Designing a nanobody against a DUF6455 protein

The target is a DUF6455 domain-containing protein from Ruegeria conchae, or possibly one domain of it. The site is mostly helical, with a few loop residues, and mixes hydrophobic, polar and charged side chains.

Target sequence: MPQLGRIMPHFHLVQRMARAIGADVVAAHRNGRLEQQDWAQMIHACRGCEWAHACTDWLHKNENVEKAPVACPNRAMFAAIKVGSNG

Starting nanobody (VHH): QVQLQESGGGLVQAGGSLRLSCAASGRTSDIDNMGWYRQAPGKERELVATILLGFFLIYADSVRGRFTIARDNAKNTVYLQMNSLNPEDTAVYYCNAYTDDYDGNEDLHYWGQGTQVTVSS

Folding the sequences together gives this model.
Amino acid sequence: MPQLGRIMPHFHLVQRMARAIGADVVAAHRNGRLEQQDWAQMIHACRGCEWAHACTDWLHKNENVEKAPVACPNRAMFAAIKVGSNG
Amino acid sequence: QVQLQESGGGLVQAGGSLRLSCAASGRTSDIDNMGWYRQAPGKERELVATILLGFFLIYADSVRGRFTIARDNAKNTVYLQMNSLNPEDTAVYYCNAYTDDYDGNEDLHYWGQGTQVTVSS
């Protein structure tokens, strides 16, 4: 079985991805649309991602994009966060 | 600058409990994230529990259900309640605090001196 990555680096990857695609996770939490379990699931999914080591390079090259890359396991969750924050 | 002062460590029997405290002083209004790490001899320092962005709680799998982190914002203090302790929890526990400035700047991390927790069998 592959081992999961460390929690804190993956928290930071999730946060950086959210910023790069304009998904406001703090606002989503305040609105009740992103609870503790959702956030923990996103980090857990990121920890199991086979693409994670390349994700850092992608984030350096992509600062303001509309969607997370197809390889990102949290792509659907990020999309849901963005739809809820249209204002 | 921020100073962190830890307390509450010590020697405890397996199955027992301890409560760690970490009081932050100085320029604490900039601190977004506070938590606890630990390091046992011969091992890498590992996350124990943290409160991120003022609200999001993360626990290491090895302590989930046994440890509880809490923050008293009025006192700028973070607590770690440790229950059902076992010898594998023996380590130096470090308080950590830092800003959530992750958009290309190096995070400014503050660390306590560490407090020893020893769990005897």
């Amino acid at each position: 079985m592959p081992q999961l990555g460390r929690i804190m680096p993956h928290f930071h990857l999730v946060q950086r991805m959210a910023r790069a695609i304009g998904a406001d996770v703090v606002a989503a939490h305040r609105n009740g649309r992103l609870e503790q379990q959702d956030w923990a699931q996103m980090i857990h999914a990121c920890r199991g991602c086979e693409w994670a080591h390349a994700c850092t390079d992608w984030l350096h090259k992509n600062e303001n994009v509309e969607k997370a890359p197809v390889a990102c396991p949290n792509r659907a969750m990020f999309a849901a966060i963005k739809v809820g924050s249209n204002g | 600058q921020v100073q962190l002062q830890e307390s509450g460590g010590g020697l405890v029997q397996a199955g027992g409990s301890l409560r760690l405290s970490c009081a932050a002083s100085g320029r604490t209004s900039d601190i977004d994230n506070m938590g606890w790490y630990r390091q046992a001899p011969g091992k890498e320092r590992e996350l124990v529990a943290t409160i991120l962005l003022g609200f999001f709680l993360i626990y290491a799998d090895s302590v989930r259900g046994r440890f509880t982190i809490a923050r008293d914002n009025a006192k700028n203090t973070v607590y770690l309640q440790m229950n059902s302790l076992n010898p594998e929890d023996t380590a130096v526990y470090y308080c950590n605090a830092y800003t959530d400035d992750y958009d290309g700047n190096e995070d400014l991390h503050y660390w306590g001196q560490g407090t020893q927790v020893t769990v005897s069998s």

All structures here, and all reported gains, losses and neutral effects, are computational estimates rather than measurements. Numbering is sequential along each chain, not by an antibody scheme. Each step substitutes binder residues in the reference, the best design so far. The first reference is the starting nanobody, which cannot be placed reliably on the target.

1. Leu53Thr and Phe56Asp change two CDR2 residues whose contacts are unknown. In the prediction, the pair appears to compromise binding. The placement stays uncertain, so any cost of losing hydrophobic surface is conjecture.

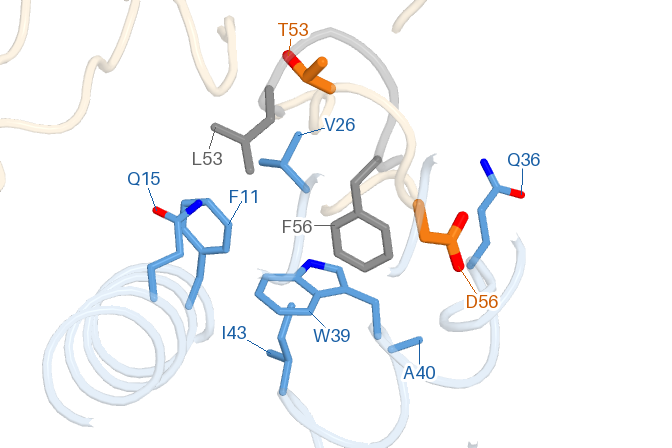
Leu53Thr and Phe56Asp with target Phe11, Gln15, Val26 and Trp39; in close-ups, old side chains are gray, new ones orange and target residues blue. These views use one predicted model apiece and draw its polar contacts as dashes; the text counts only contacts that most of the models share.

2. Leu52Ile, Phe55Ser and Leu57Phe also fall in CDR2, with no established partners. Predicted binding is down against the reference. No dependable arrangement emerges to explain why.

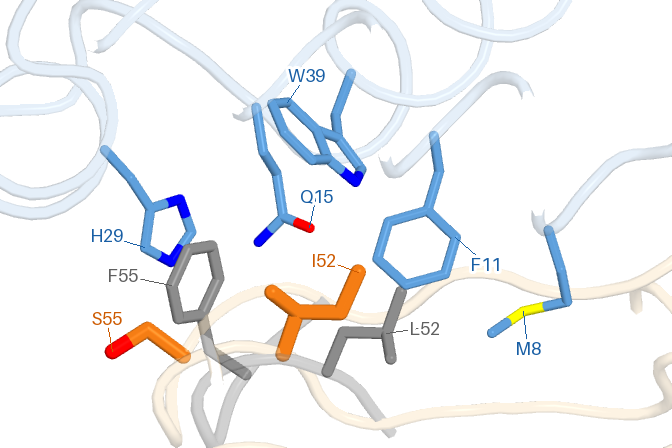
Leu52Ile and Phe55Ser with target Met8, Phe11, Gln15, His29 and Trp39.

3. Asp100Val and Tyr102His alter CDR3, whose contacts are likewise undefined. Computationally, this binder performs comparably to the reference, which is retained. With the complex unresolved, that says little about either position.

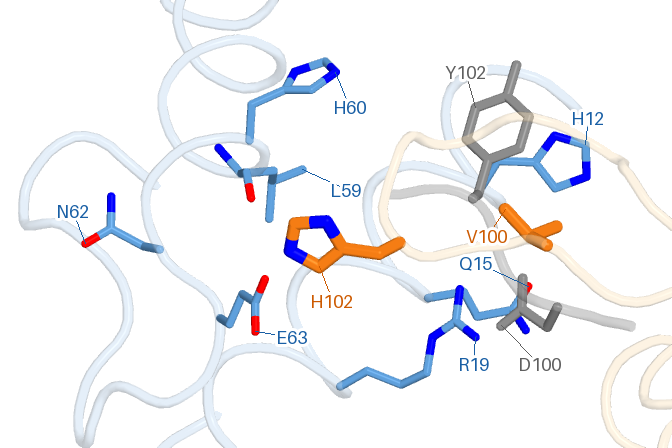
Asp100Val and Tyr102His with target His12, Gln15, Arg19 and His60, the old binder laid onto the new pose.

4. Leu52Thr changes a single CDR2 leucine, still without known neighbors. Modeling suggests that the binder loses affinity. Threonine is shorter and more polar, but there are no trustworthy contacts to interpret.

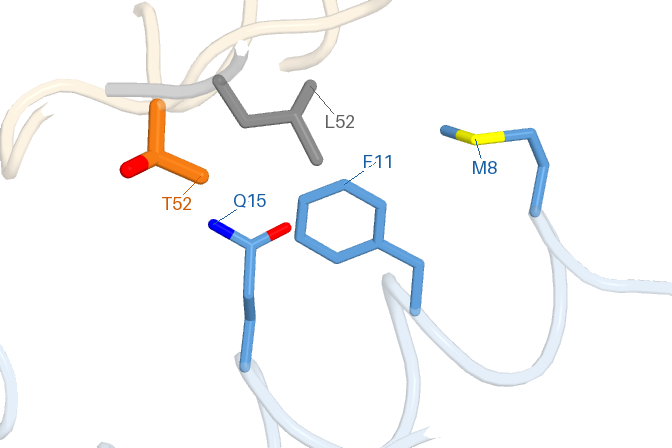
Leu52Thr with target Met8, Phe11 and Gln15.

5. Tyr59Pro replaces a tyrosine of unknown role at the end of CDR2. The sequence is predicted to bind about as tightly as before. Its position remains unsettled, and the proline is not kept.

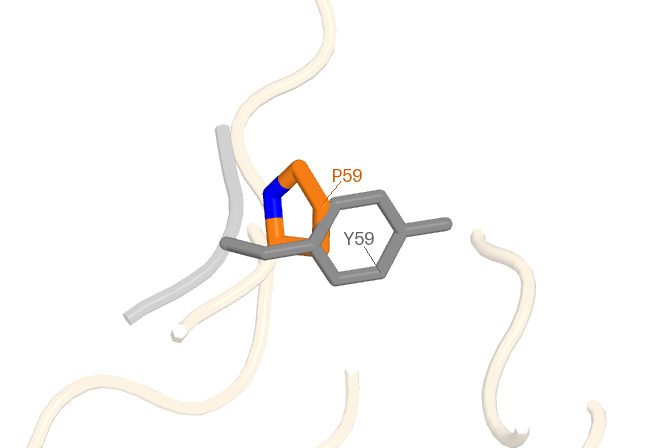
Tyr59Pro, with no target residue close enough to be drawn.

6. Phe55Ile replaces a CDR2 ring with no assigned partner. The substitution appears computationally neutral. The binder still has no well-defined seat, and the reference stands.

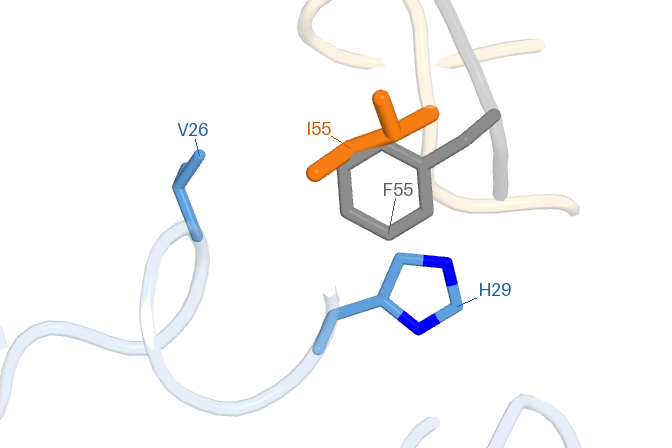
Phe55Ile with target Val26 and His29.

7. Leu52Met and Ile58Tyr change two CDR2 residues with undetermined contacts. Predicted binding is up, and this becomes the reference. A credible complex now appears, with Met52 against target Phe11, Trp39 and Ile43, and Tyr58 against target Ile7. Flexible methionine and a broad ring plausibly suit this hydrophobic patch, though their contributions cannot be separated.

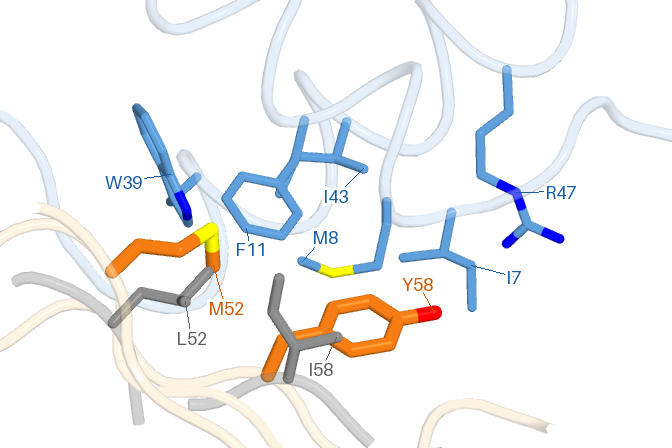
Leu52Met and Ile58Tyr with target Ile7, Phe11, Trp39 and Ile43.

8. Phe55Val shrinks a residue that rests on target Val26 and His29 and makes a backbone hydrogen bond to target Gln36. Computationally, the binder compares favorably with the reference and replaces it. Valine keeps all these interactions, so the contacts do not explain the gain. A compact side chain may fit more easily, although isoleucine made no difference in the earlier, unplaced binder.

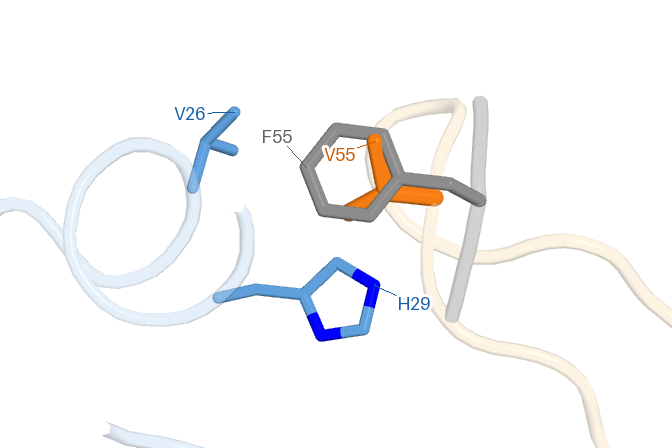
Phe55Val with target Val26 and His29.

9. Leu53Asn replaces a CDR2 leucine nestled among target Gln15, Val26 and Trp39. Modeling suggests a loss of affinity. Asparagine hydrogen-bonds to Gln15 but gives up the packing, and one polar bond probably cannot repay that lost hydrophobic contact.

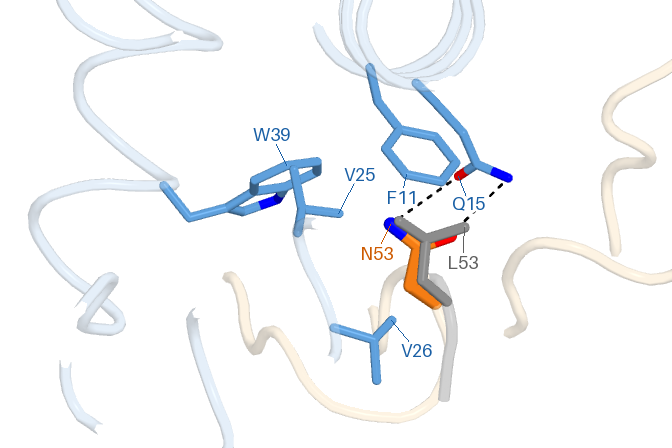
Leu53Asn with target Gln15, Val26 and Trp39.

10. Tyr102Arg, Gly104Arg and His109Tyr arrive together in CDR3. Tyr102 lies against target Arg19 and Glu63, while Gly104 only grazes target Arg16, as His109 does target His12. The sequence is predicted to bind more tightly and becomes the reference. Tyr109 stacks against His12 and hydrogen-bonds to it. Arg102 touches Arg19 despite their like charges, and Arg104 finds no lasting partner. Binder Asp100 also gains contact with Arg19, and binder Asp107 a salt bridge to Arg16. Tyr109 and these acids offer a plausible explanation, but no substitution is isolated.

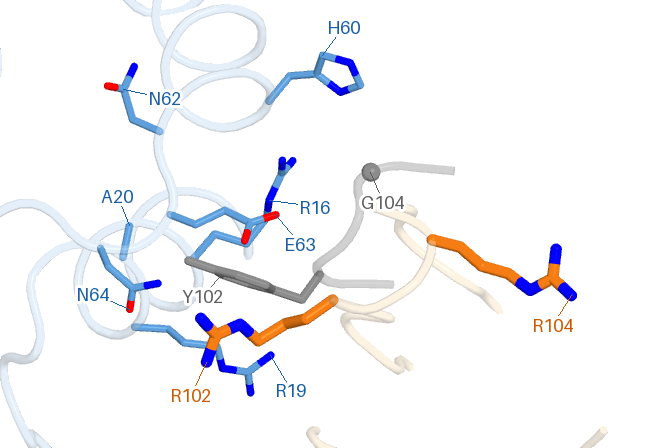
Tyr102Arg and Gly104Arg with target Arg16, Arg19 and Glu63.

11. Asn33Leu removes a CDR1 hydrogen-bond partner of target Gln15, and Leu57Phe changes a CDR2 residue whose backbone bonds to target Gln36. In the prediction, the pair appears to compromise binding severely. Leu33 reaches target Met8, Phe11 and His12, and Phe57 keeps the backbone bond while leaning on Gln36. However, binder Tyr109 loses its bond to His12, and binder Leu47 and Val55 lose hydrophobic contacts. The added bulk may unseat the surrounding interface.

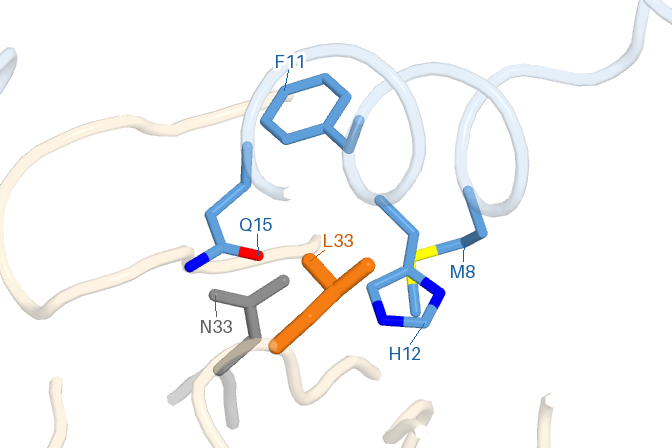
Asn33Leu with target Met8, Phe11, His12 and Gln15.

12. Tyr58Phe removes the hydroxyl from a ring touching target Ile7 and Phe11, and Arg102Tyr restores the original residue beside target Arg19. Predicted binding is down. Phe58 keeps Phe11 but trades Ile7 for target Ala40 and Ile43, while Tyr102 still touches Arg19. Removing the like-charge pairing is evidently not enough, and either substitution could be responsible.

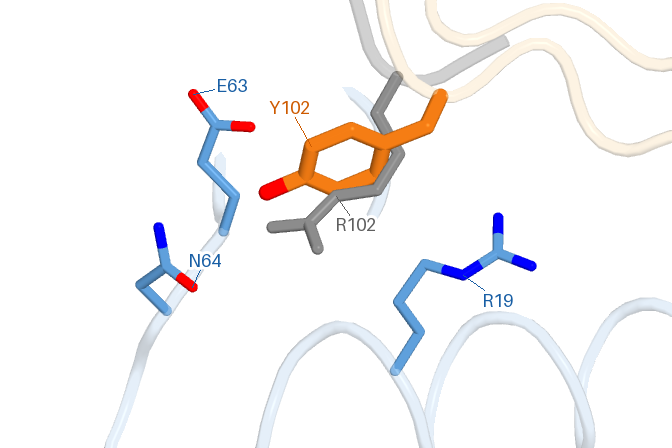
Arg102Tyr with target Arg19, Glu63 and Asn64.

13. Tyr58Pro, Asp100Glu and Asp107Asn change the ring on target Ile7 and Phe11 and the acids bridging to target Arg19 and Arg16, respectively. Computationally, the binder compares very unfavorably with the reference. It can no longer be placed reliably. Losing a ring and a charge while constraining the CDR2 backbone may be too much at once.

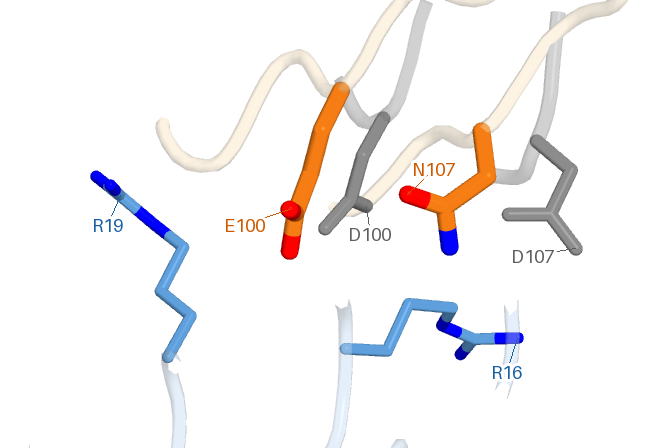
Asp100Glu and Asp107Asn with target Arg16 and Arg19.

14. Val55Trp enlarges the residue touching target Val26 and His29, whose backbone bonds to target Gln36. Modeling suggests that affinity falls. Tryptophan keeps His29 and the bond, and adds target Val25, Leu34, Glu35 and Trp39. Yet it leaves Val26, as does binder Leu53, and binder Asp32 loses its salt bridge to target Arg19. The large ring seems to displace its neighbors, consistent with valine outperforming phenylalanine.

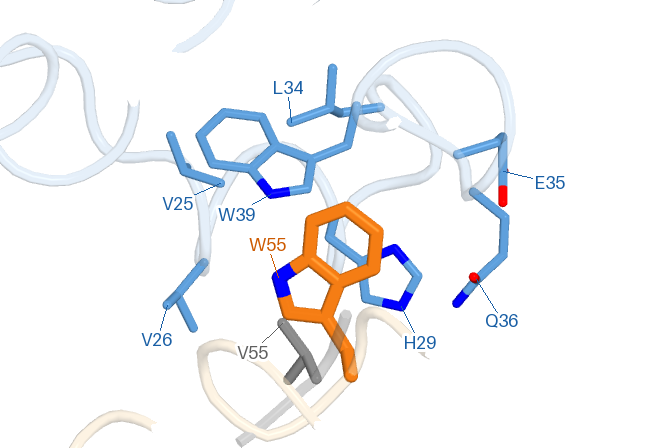
Val55Trp with target Val25, Val26, His29, Leu34, Glu35 and Trp39.

15. Met52Ala, Leu53Asn and Glu106Lys change the methionine on target Phe11 and Trp39, the leucine on target Gln15 and Val26, and a CDR3 acid with no persistent partner. The sequence is predicted to bind more loosely. Ala52 reaches only Phe11, Asn53 bonds to Gln15 while touching Val26, and Lys106 remains unengaged. Binder framework residues Tyr37 and Leu47 also lose contacts. Leu53Asn was unfavorable alone, so it may account for the decline.

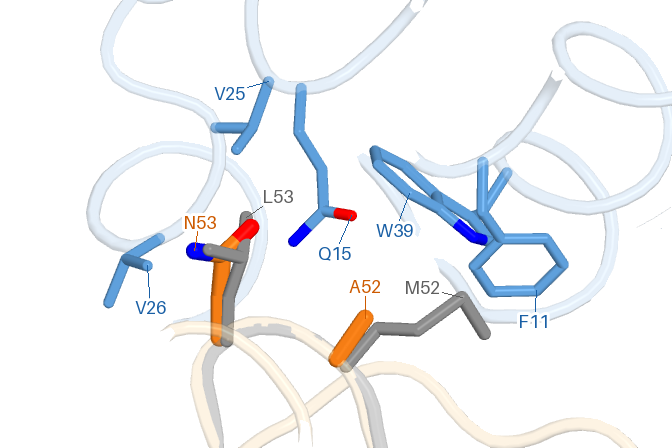
Met52Ala and Leu53Asn with target Phe11, Gln15, Val26 and Trp39.

16. Leu53Val, Phe56Met and Tyr58Phe alter three CDR2 residues. On the target, Leu53 touches Gln15 and Val26; Phe56 touches Val25, His29, Leu34 and Trp39; and Tyr58 touches Ile7 and Phe11. In the prediction, the combination appears to compromise binding greatly. Val53 holds no consistent contact, Met56 exchanges Leu34 for target Gln36, and Phe58 adds target Ile43. All three are hydrophobic, suggesting that reach and shape matter as well as polarity.

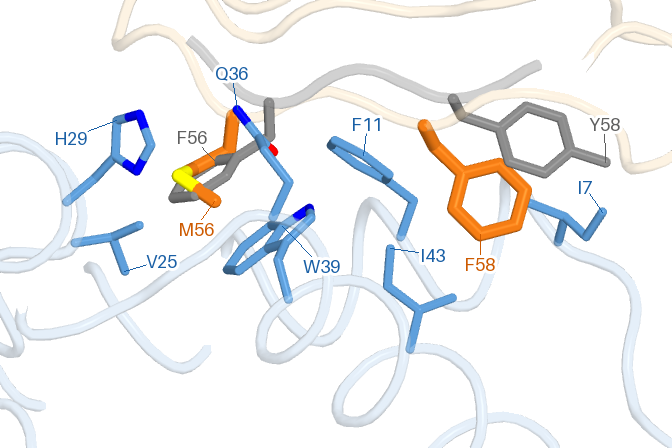
Phe56Met and Tyr58Phe with target Ile7, Phe11, Val25, His29 and Trp39.

17. Asp32Glu lengthens the CDR1 acid paired with target Arg19. Leu53Trp and Phe56Thr replace the leucine on target Gln15 and Val26 and the ring amid target Val25, His29, Leu34 and Trp39. Predicted binding is sharply down, and the complex becomes undefined. Crowding at binder position 53 and a void at 56 are plausible causes, though neither is tested alone.

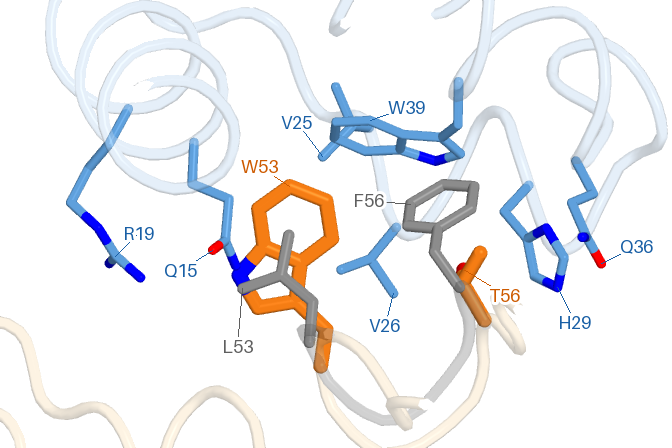
Leu53Trp and Phe56Thr with target Gln15, Val25, Val26, His29 and Trp39.

18. Asp107Glu adds a methylene to the CDR3 acid that forms a salt bridge with target Arg16. Computationally, the binder compares favorably and becomes the reference. Glutamate keeps the bridge and also lies along the arginine, so its extra reach probably adds packing without sacrificing the charge pair.

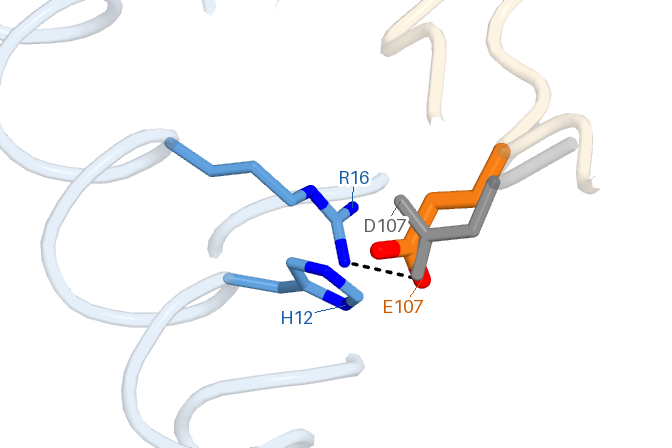
Asp107Glu with target His12 and Arg16.

19. Arg102Trp replaces the CDR3 arginine resting on target Arg19. Modeling suggests that the binder loses affinity. Tryptophan touches target Arg16 as well as Arg19, but binder Asn33 loses its bond to target Gln15, and binder Leu47 and Thr50 leave target Phe11 as other residues move onto it. The ring may gain local contact by shifting the whole binder.

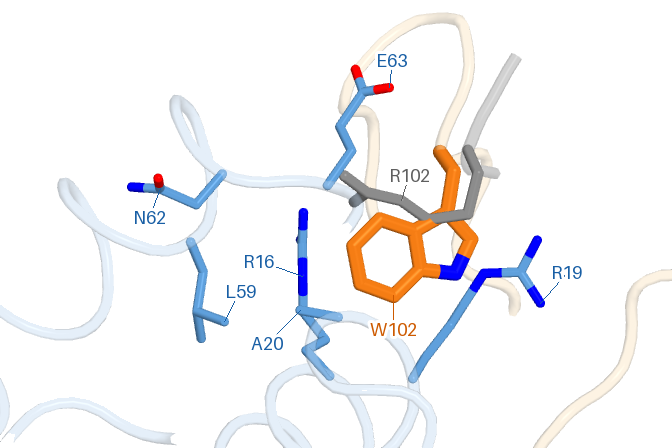
Arg102Trp with target Arg16, Arg19 and Glu63.

The best design comes from step 18 and carries Leu52Met, Phe55Val, Ile58Tyr, Tyr102Arg, Gly104Arg, Asp107Glu and His109Tyr. It is predicted to bind far better than the start, with a confidently modeled interface.

Final sequence: QVQLQESGGGLVQAGGSLRLSCAASGRTSDIDNMGWYRQAPGKERELVATIMLGVFLYYADSVRGRFTIARDNAKNTVYLQMNSLNPEDTAVYYCNAYTDDRDRNEELYYWGQGTQVTVSS

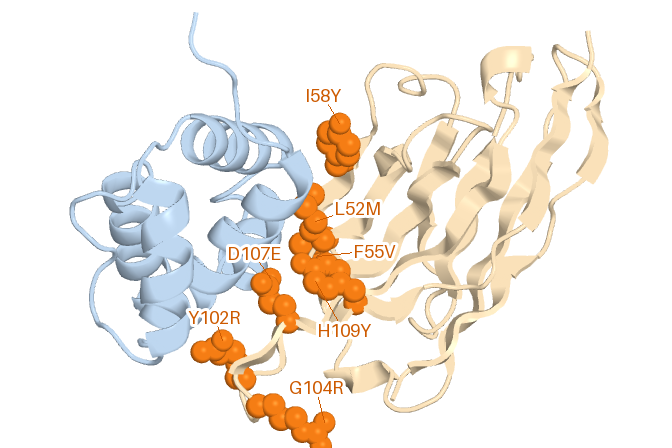
The final complex, with the target pale blue, the binder pale orange and side chains differing from the start as orange spheres.

The predictions favor close hydrophobic packing over target Ile7, Met8, Phe11, Val25, Val26 and Trp39. The binder supplies it through CDR2, with flexible Met52, Leu53, compact Val55 and aromatic Phe56 and Tyr58, supported by Tyr37, Leu47 and Thr50. The backbone at binder positions 55 and 57 hydrogen-bonds to target Gln36.

On the polar side, the models favor acids facing the target's arginines: binder Asp32 and Asp100 for Arg19, and the longer Glu107 for Arg16. Binder Asn33 hydrogen-bonds to target Gln15, Asn105 to the backbone of target His60, and Tyr109 to target His12, which binder Tyr98 also touches. Several of these roles rest on modeled contacts and combined substitutions rather than single tests.

The predictions argue against asparagine at binder position 53 and tryptophan at 55 or 102 and, less directly, against giving up Asn33, Phe56 or Tyr58. Extra local contacts tend not to help when the rest of the interface shifts to make room for them.